The target was an HTH hxlR-type domain-containing protein from a Candidatus Bathyarchaeota archaeon.

Target sequence: MRMDAIFDISNIKILLYLLEKERARYSELLKYVVPVRSTLSLALRELKEDKMIKRMIEDVTPVKTWYSLTDLGRETAEHLQALKDLIRRE

Starting binder sequence: MMRLLLSLLRALDAAKTKKGPERRKQRRKFLRALRKFARYFRRKEKAAKKGGSPEEVREIKEQGEDIKAVFKVAWAKIERAEKEEEKKQ

Backbone model:
């Protein structure tokens, strides 16, 4: 069993990606993080329900939608990064 | 899931920053958080059994065990680091 398999979970991958990139479009997450629409959409819904991410709408034409971490999401992602480093380093 | 995971992550992080007499208190807090996490997965397993999806039940069991194992390893690494630090003193 791979000890870092937990970091293959879509919800966790999204959190760590947003920690690094600060914000992302849906299409960016689909391309680089979770390349299956139904899986990505479910993960984003779950993260929003857990108050880990927020959806931001940029009032431009055409409308731009962004996902970013809440304060709670950032704390969670920071702890997850620390756990990842701990497991992989030693 | 993520809210419970955060509770467990917080308990682990607190153990990294506490030493001496607080260590036993932090161990109890970590174990309590781990039990809460385990209960969450037991509830998901029961729900999946009612749905009649053997594959889903297996996946839920496996995910729960993987996550639990990661945190047990992390805890052991923290304890090892503390023992090494005590030897320097």
């Amino acid at each position: 069993m791979r000890m870092d398999a937990i970091f293959d979970i879509s919800n966790i991958k999204i959190l760590l990606y947003l920690l690094e990139k600060e914000r992302a479009r849906y299409s960016e997450l689909l391309k680089y993080v979770v390349p299956v629409r139904s899986t990505l959409s479910l993960a984003l819904r779950e993260l929003k329900e857990d108050k880990m991410i927020k959806r931001m709408i940029e009032d431009v034409t055409p409308v731009k939608t962004w996902y970013s971490l809440t304060d709670l999401g950032r704390e969670t992602a920071e702890h997850l990064q620390a756990l990842k480093d701990l497991i992989r380093r030693e | 899931m993520m809210r419970l995971l955060l509770s467990l992550l917080r308990a682990l992080d607190a153990a990294k920053t506490k030493k001496g007499p607080e260590r036993r208190k932090q161990r109890r807090k970590f174990l309590r958080a781990l039990r809460k996490f385990a209960r969450y997965f037991r509830r998901k397993e029961k729900a999946a059994k009612k749905g009649g999806s053997p594959e889903e039940v297996r996946e839920i069991k496996e995910q729960g065990e993987d996550i639990k194992a990661v945190f047990k390893v992390a805890w052991a690494k923290i304890e090892r680091a503390e023992k090494e630090e005590e030897k320097k003193q």

All structures and outcomes were computed predictions, and none was checked by experiment.

Round 1 made the change K77Y in binder helix 3, where lysine touched target L86 and hydrogen-bonded to the backbone of target L86 and I87. The change was predicted to make binding worse than in the starting design, which remained the reference. Tyrosine kept the packing but lost the hydrogen bonds, the likely cost.

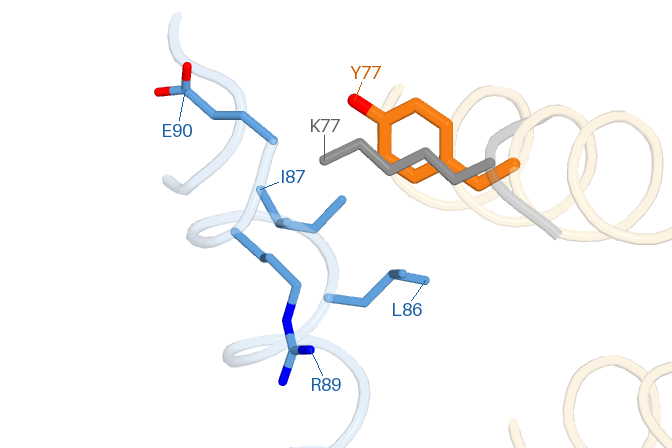
K77Y (old side chain gray, new orange) with target L86, I87, R89 and E90 (blue). These views use one predicted model apiece and draw its polar contacts as dashes; some don't hold up in repeat predictions, and the text doesn't count them.

Round 2 replaced the same hydrogen-bonding lysine through K77E. With K77E in place, predicted binding fell sharply. Glutamate found no lasting target contact. Together, the two replacements suggested that the target backbone here preferred a flexible, positively charged hydrogen-bond donor.

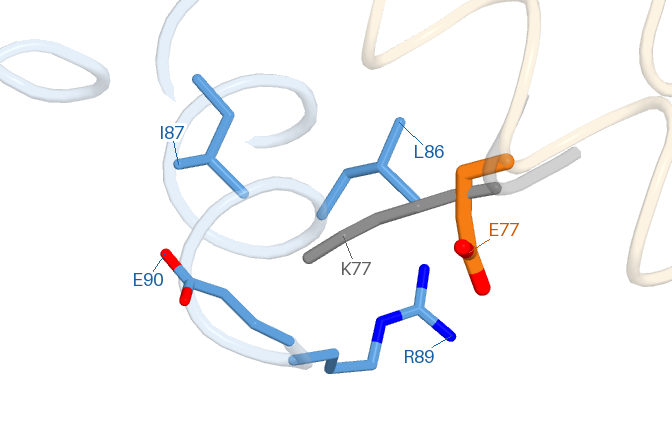
K77E with target L86, I87, R89 and E90.

Round 3 introduced L9I in binder helix 1, where leucine lay against target H79, L80 and L83. In the modelled complex, this was a strongly affinity-reducing change. Isoleucine kept target H79 and L80 but lost L83, suggesting that side-chain shape mattered as well as hydrophobicity.

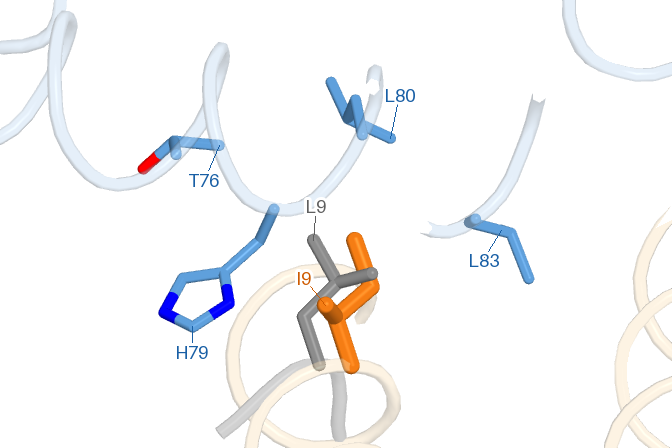
L9I with target T76, H79, L80 and L83.

Round 4 combined L5K and A69R. Binder L5 rested on target I12, while A69 grazed target M3. The variant was predicted to bind far worse. It could not be placed reliably on the target. A charge against nonpolar I12 was a plausible cause, but the changes were not separated.

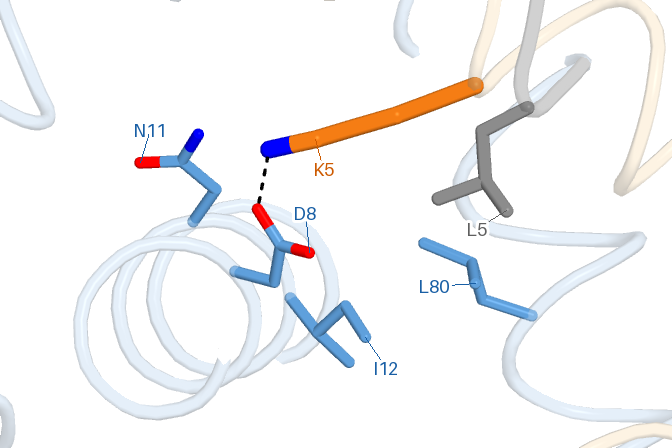
L5K with target D8, N11, I12 and L80.

Round 5 tested M1F at the binder's N-terminus, which only brushed target I9 and D50. Under M1F, computed affinity went down. Phenylalanine made the same faint contacts, while binder M2 lost its packing against target N11 and I12, so the ring may have unsettled its neighbour.

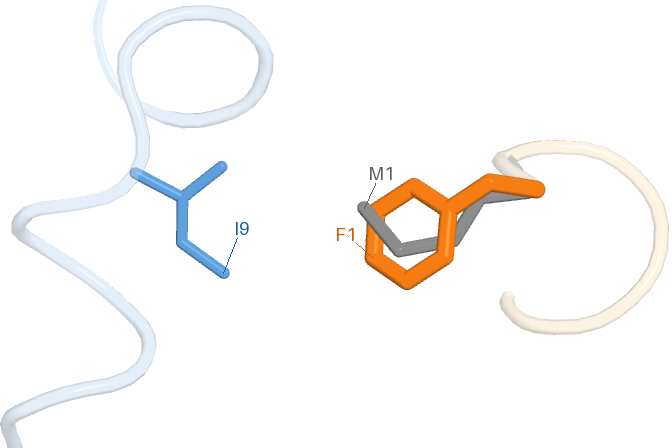
M1F with target I9.

Round 6 made A69K, replacing the binder alanine that lightly touched target M3. The design was predicted to bind much as before, and the change was not kept. Lysine lay along target M1 and M3, but extra contact with this terminal loop apparently added little.

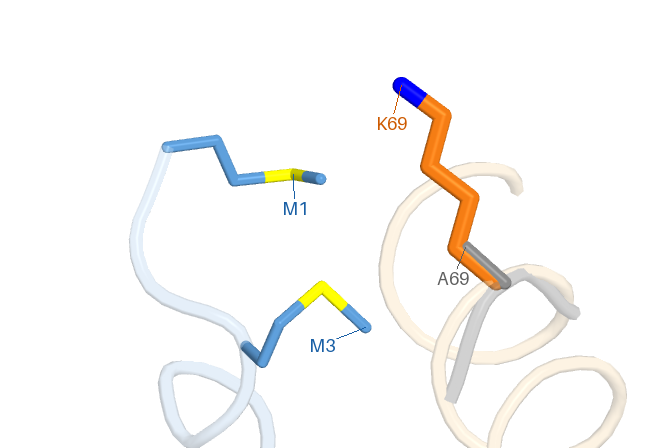
A69K with target M1 and M3.

Round 7 paired E65K with V70T in helix 3. Binder E65 had no persistent partner, whereas V70 sat among target M3, I6, L83 and I87. With both in place, predicted binding rose, and this design became the reference. Binder K65 stayed unengaged. Threonine gave up target I6, kept L83 and I87, and hydrogen-bonded to the M3 backbone. That bond offered a plausible explanation, although this round could not apportion the gain.

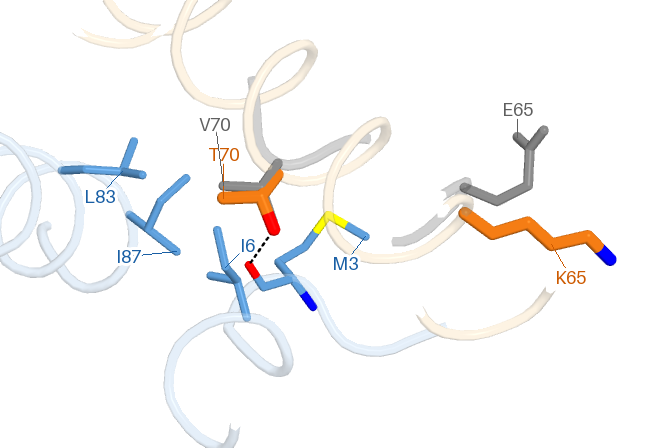
V70T and E65K with target M3, I6, L83 and I87.

Round 8 introduced F41W in binder helix 2, where phenylalanine had no consistent target contact. The variant was predicted to bind better and became the reference, carrying E65K and V70T with it. Tryptophan took over the contact with target I9 from binder Q63. Binder D66 gained target M1 and R2, although binder T70 lost target L83. The larger ring probably bridged a gap to an accessible hydrophobic side chain.

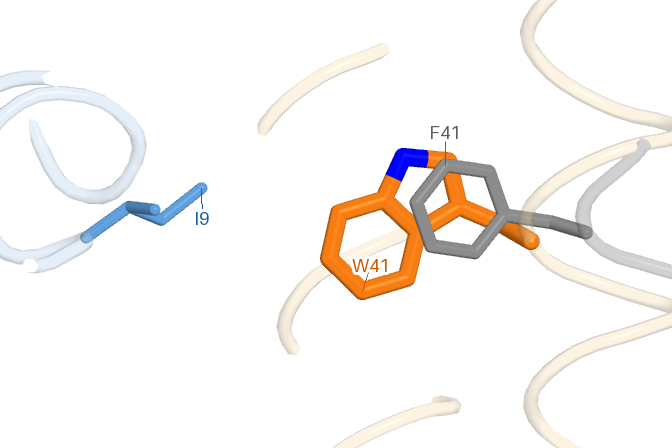
F41W with target I9.

Round 9 combined A74G and A81I. Binder A74 skimmed target L83, L86 and I87, and binder A81 had no regular partner. Under the pair, predicted affinity went down. Glycine no longer reached target L83, isoleucine merely grazed target R89, and binder W41 lost target I9. Glycine may have loosened helix 3, though neither change was tested alone.

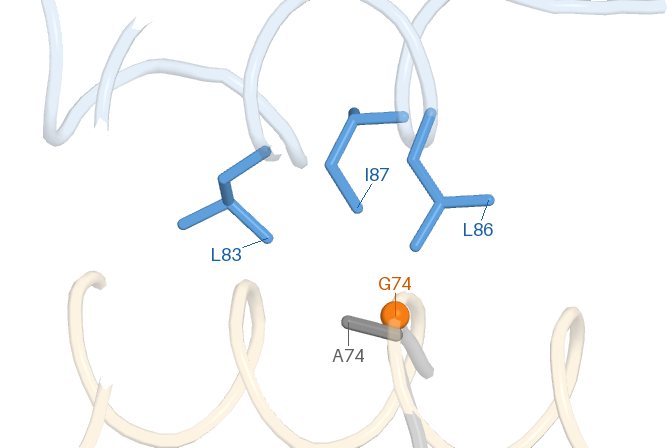
A74G with target L83, L86 and I87.

Round 10 made F71L, replacing a binder ring that pressed against target I6 and L83. The change made modelled binding far worse. Leucine retained only a faint contact with L83, and binder M2, L5 and W41 lost target L47, I12 and I9, respectively. The ring's bulk probably supported the fit well beyond its own contacts.

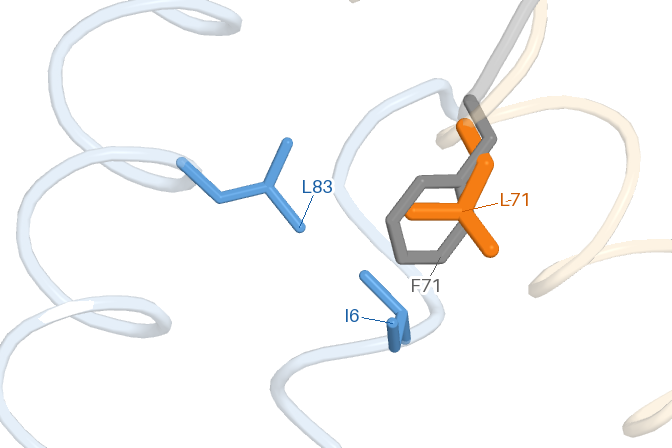
F71L with target I6 and L83.

Round 11 tested K16E in binder helix 1, where lysine just reached target A82. With K16E in place, predicted binding fell steeply. Glutamate held no stable contact, and binder W41 and F71 lost target I9 and I6, respectively. The small local contact did not explain so large an effect, which may have been electrostatic.

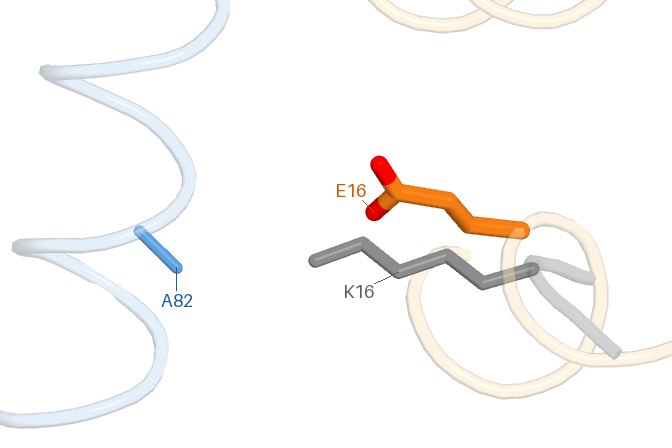
K16E with target A82.

Round 12 combined F71L with V73L. Binder F71 contacted target I6 and L83, and binder V73 contacted target M3 and I87. In the modelled complex, the pair was affinity-reducing, though less so than F71L alone. Binder L73 kept valine's partners, while L71 again only brushed target L83. The larger residue at 73 seemed to compensate in part, for reasons its contacts left unclear.

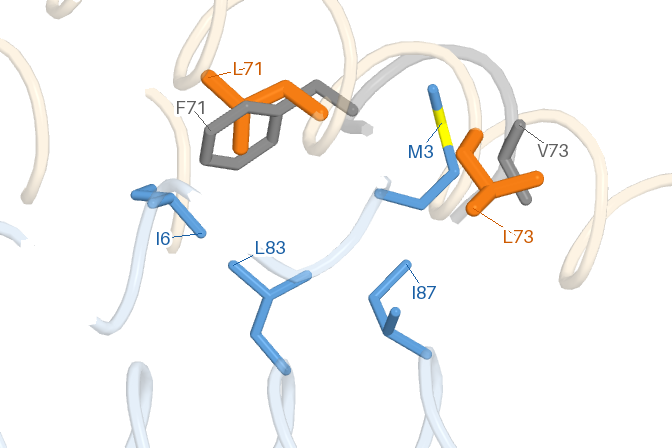
V73L and F71L with target M3, I6, L83 and I87.

Round 13 introduced D66R and I78H. Binder D66 lay against target M1, R2 and A5, and binder I78 against target L86. The variant was predicted to bind much worse. Arginine lost target R2, histidine scarcely reached target L86, and binder W41 lost target I9. Repulsion from R2 and poorer hydrophobic packing on L86 could each have contributed.

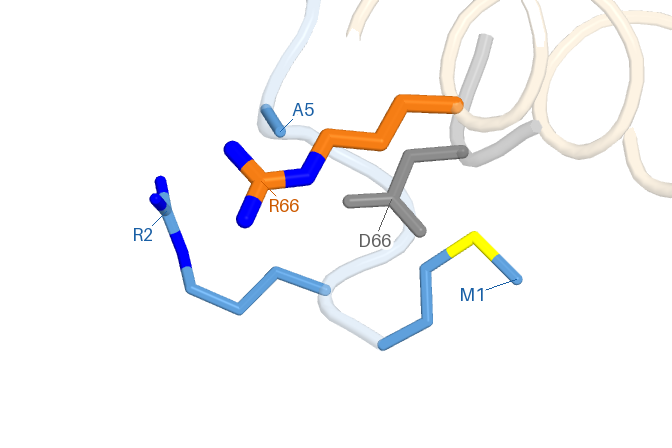
D66R with target M1, R2 and A5.

Round 14 made the reversion T70V. Binder T70 touched target M3 and I87 and hydrogen-bonded to the M3 backbone. Under T70V, computed affinity went down. Valine regained target I6 and L83 but could not form the bond, and binder W41 lost target I9. This single change supported threonine in the current reference, probably because its hydroxyl held the target's N-terminal loop in place.

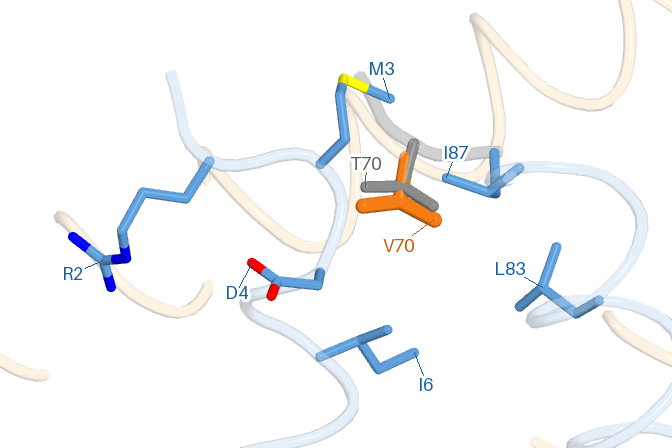
T70V with target R2, M3, D4, I6, L83 and I87.

Round 15 paired L6F with K77Y. Binder L6 nestled against target L72, E75 and T76, while binder K77 hydrogen-bonded to the backbone of target L86, I87 and R89. The pair made predicted binding far worse. No dependable binding arrangement emerged. K77Y alone had been less damaging in the starting design, so crowding by phenylalanine may have added to the loss.

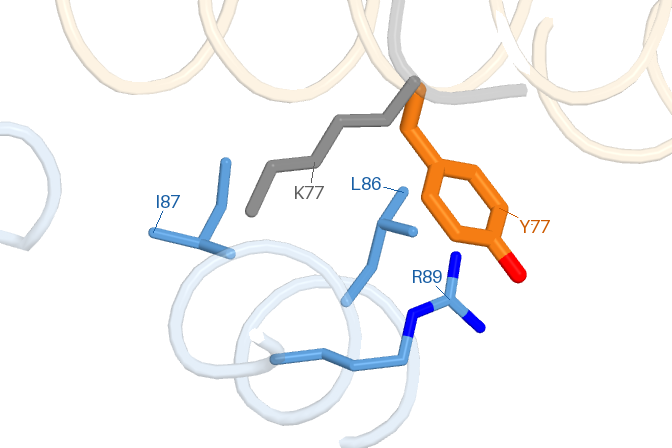
K77Y, with the variant overlaid on the reference pose, beside target L86, I87 and R89.

Round 16 combined A69F and T70L. Binder A69 touched target M1, and binder T70 supplied the hydrogen bond to target M3. With both changes in place, predicted binding fell. Phenylalanine met target M3, and leucine met target M3, I6 and I87. As with valine, hydrophobic contact apparently failed to replace the bond, although A69F could also have contributed.

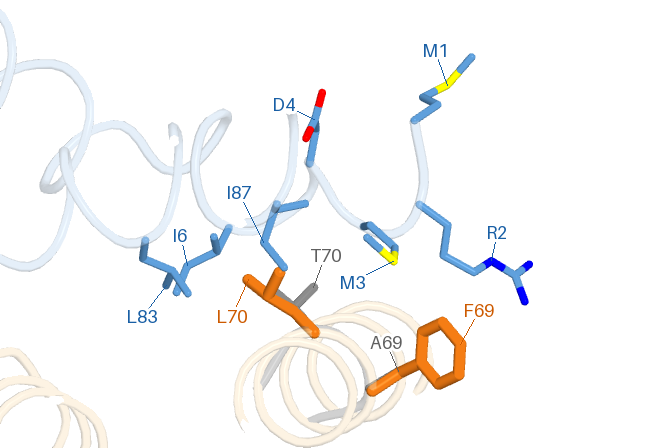
T70L and A69F with target M1, R2, M3, D4, I6, L83 and I87.

Round 17 tested L9D at the binder leucine seated against target H79, L80 and L83. For the computed complex, this was a severely affinity-reducing change. The binder's position became uncertain. Aspartate is short and costly to remove from water, which probably made it unsuitable for this largely nonpolar patch.

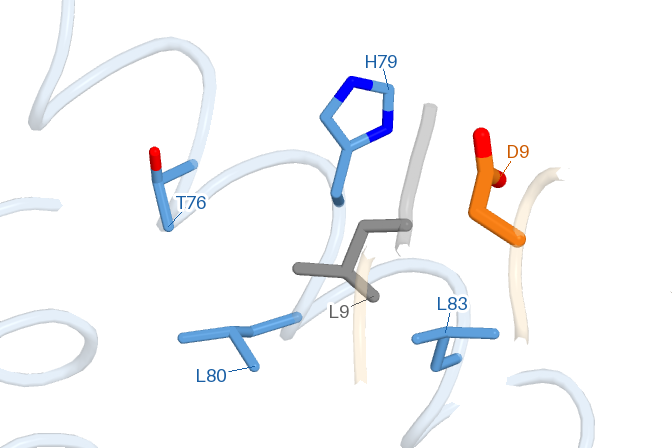
L9D with target T76, H79, L80 and L83.

Round 18 introduced R10A and A74D. Binder R10 formed a salt bridge with target E75, and binder A74 lay just within reach of target L83, L86 and I87. The variant was predicted to bind far worse. No well-defined complex was obtained. Removing the salt bridge, placing a charge beside hydrophobic residues, or both could have been responsible.

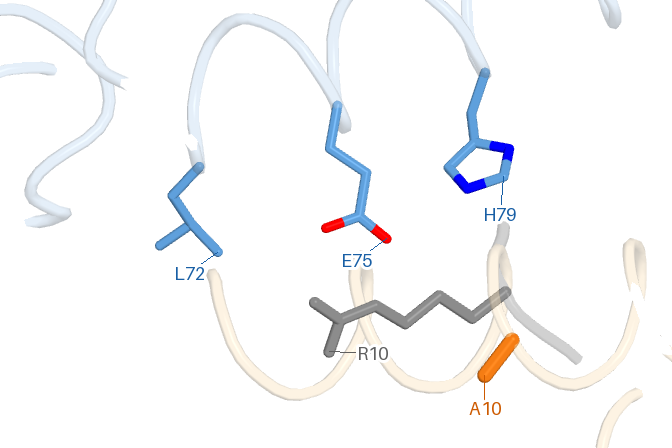
R10A, with the variant overlaid on the reference pose, beside target L72, E75 and H79.

Round 19 made K65L at a binder position without sustained target contact. Under K65L, predicted affinity held steady, and the reference was retained. Leucine also stayed clear of the target, suggesting that lysine was not specifically needed here.

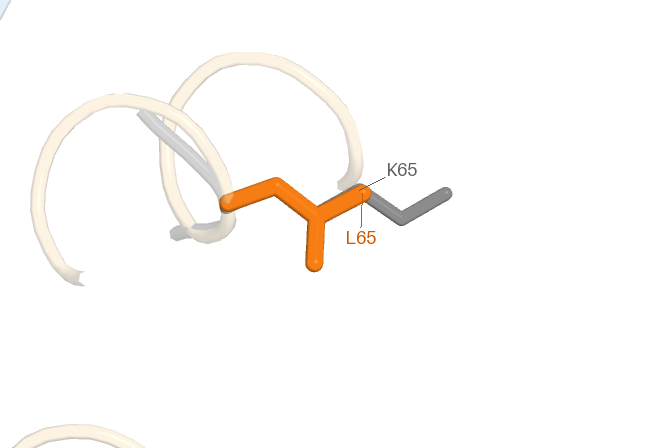
K65L, with no target residue near enough to be drawn.

The best design overall came from round 8. It carried F41W, E65K and V70T and was predicted to bind better than the starting design, with a confidently modelled interface.

Final binder sequence: MMRLLLSLLRALDAAKTKKGPERRKQRRKFLRALRKFARYWRRKEKAAKKGGSPEEVREIKEQGKDIKATFKVAWAKIERAEKEEEKKQ

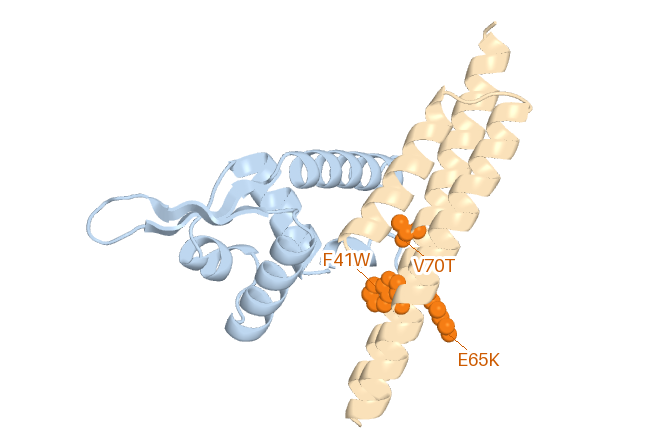
The final complex, with the target pale blue, the binder pale orange and the changed side chains as orange spheres.

The predictions favored closely fitted hydrophobic side chains supported by hydrogen bonds to the target backbone. On binder helix 1, this meant M2 and L5 against target I12, L6 against target L72 and T76, and leucine at 9 against target H79, L80 and L83, with the salt bridge from R10 to target E75 retained. Large aromatic residues suited binder positions 41 and 71, with tryptophan reaching target I9 and phenylalanine covering target I6 and L83. On helix 3, the predictions preferred threonine at 70 for the target M3 backbone and lysine at 77 for the backbone around target L86, with binder V73 and I78 adding nonpolar contact.

The predictions disfavored β-branching or an acid at binder position 9, acids at 16 and 77, phenylalanine at 1, a smaller residue at 71, and trading either hydrogen-bonding residue for packing alone. Paired changes argued less directly against charges at binder positions 5 and 74, an aromatic ring at 6, arginine at 66 and histidine at 78. K65L and A69K were tolerated without predicted benefit.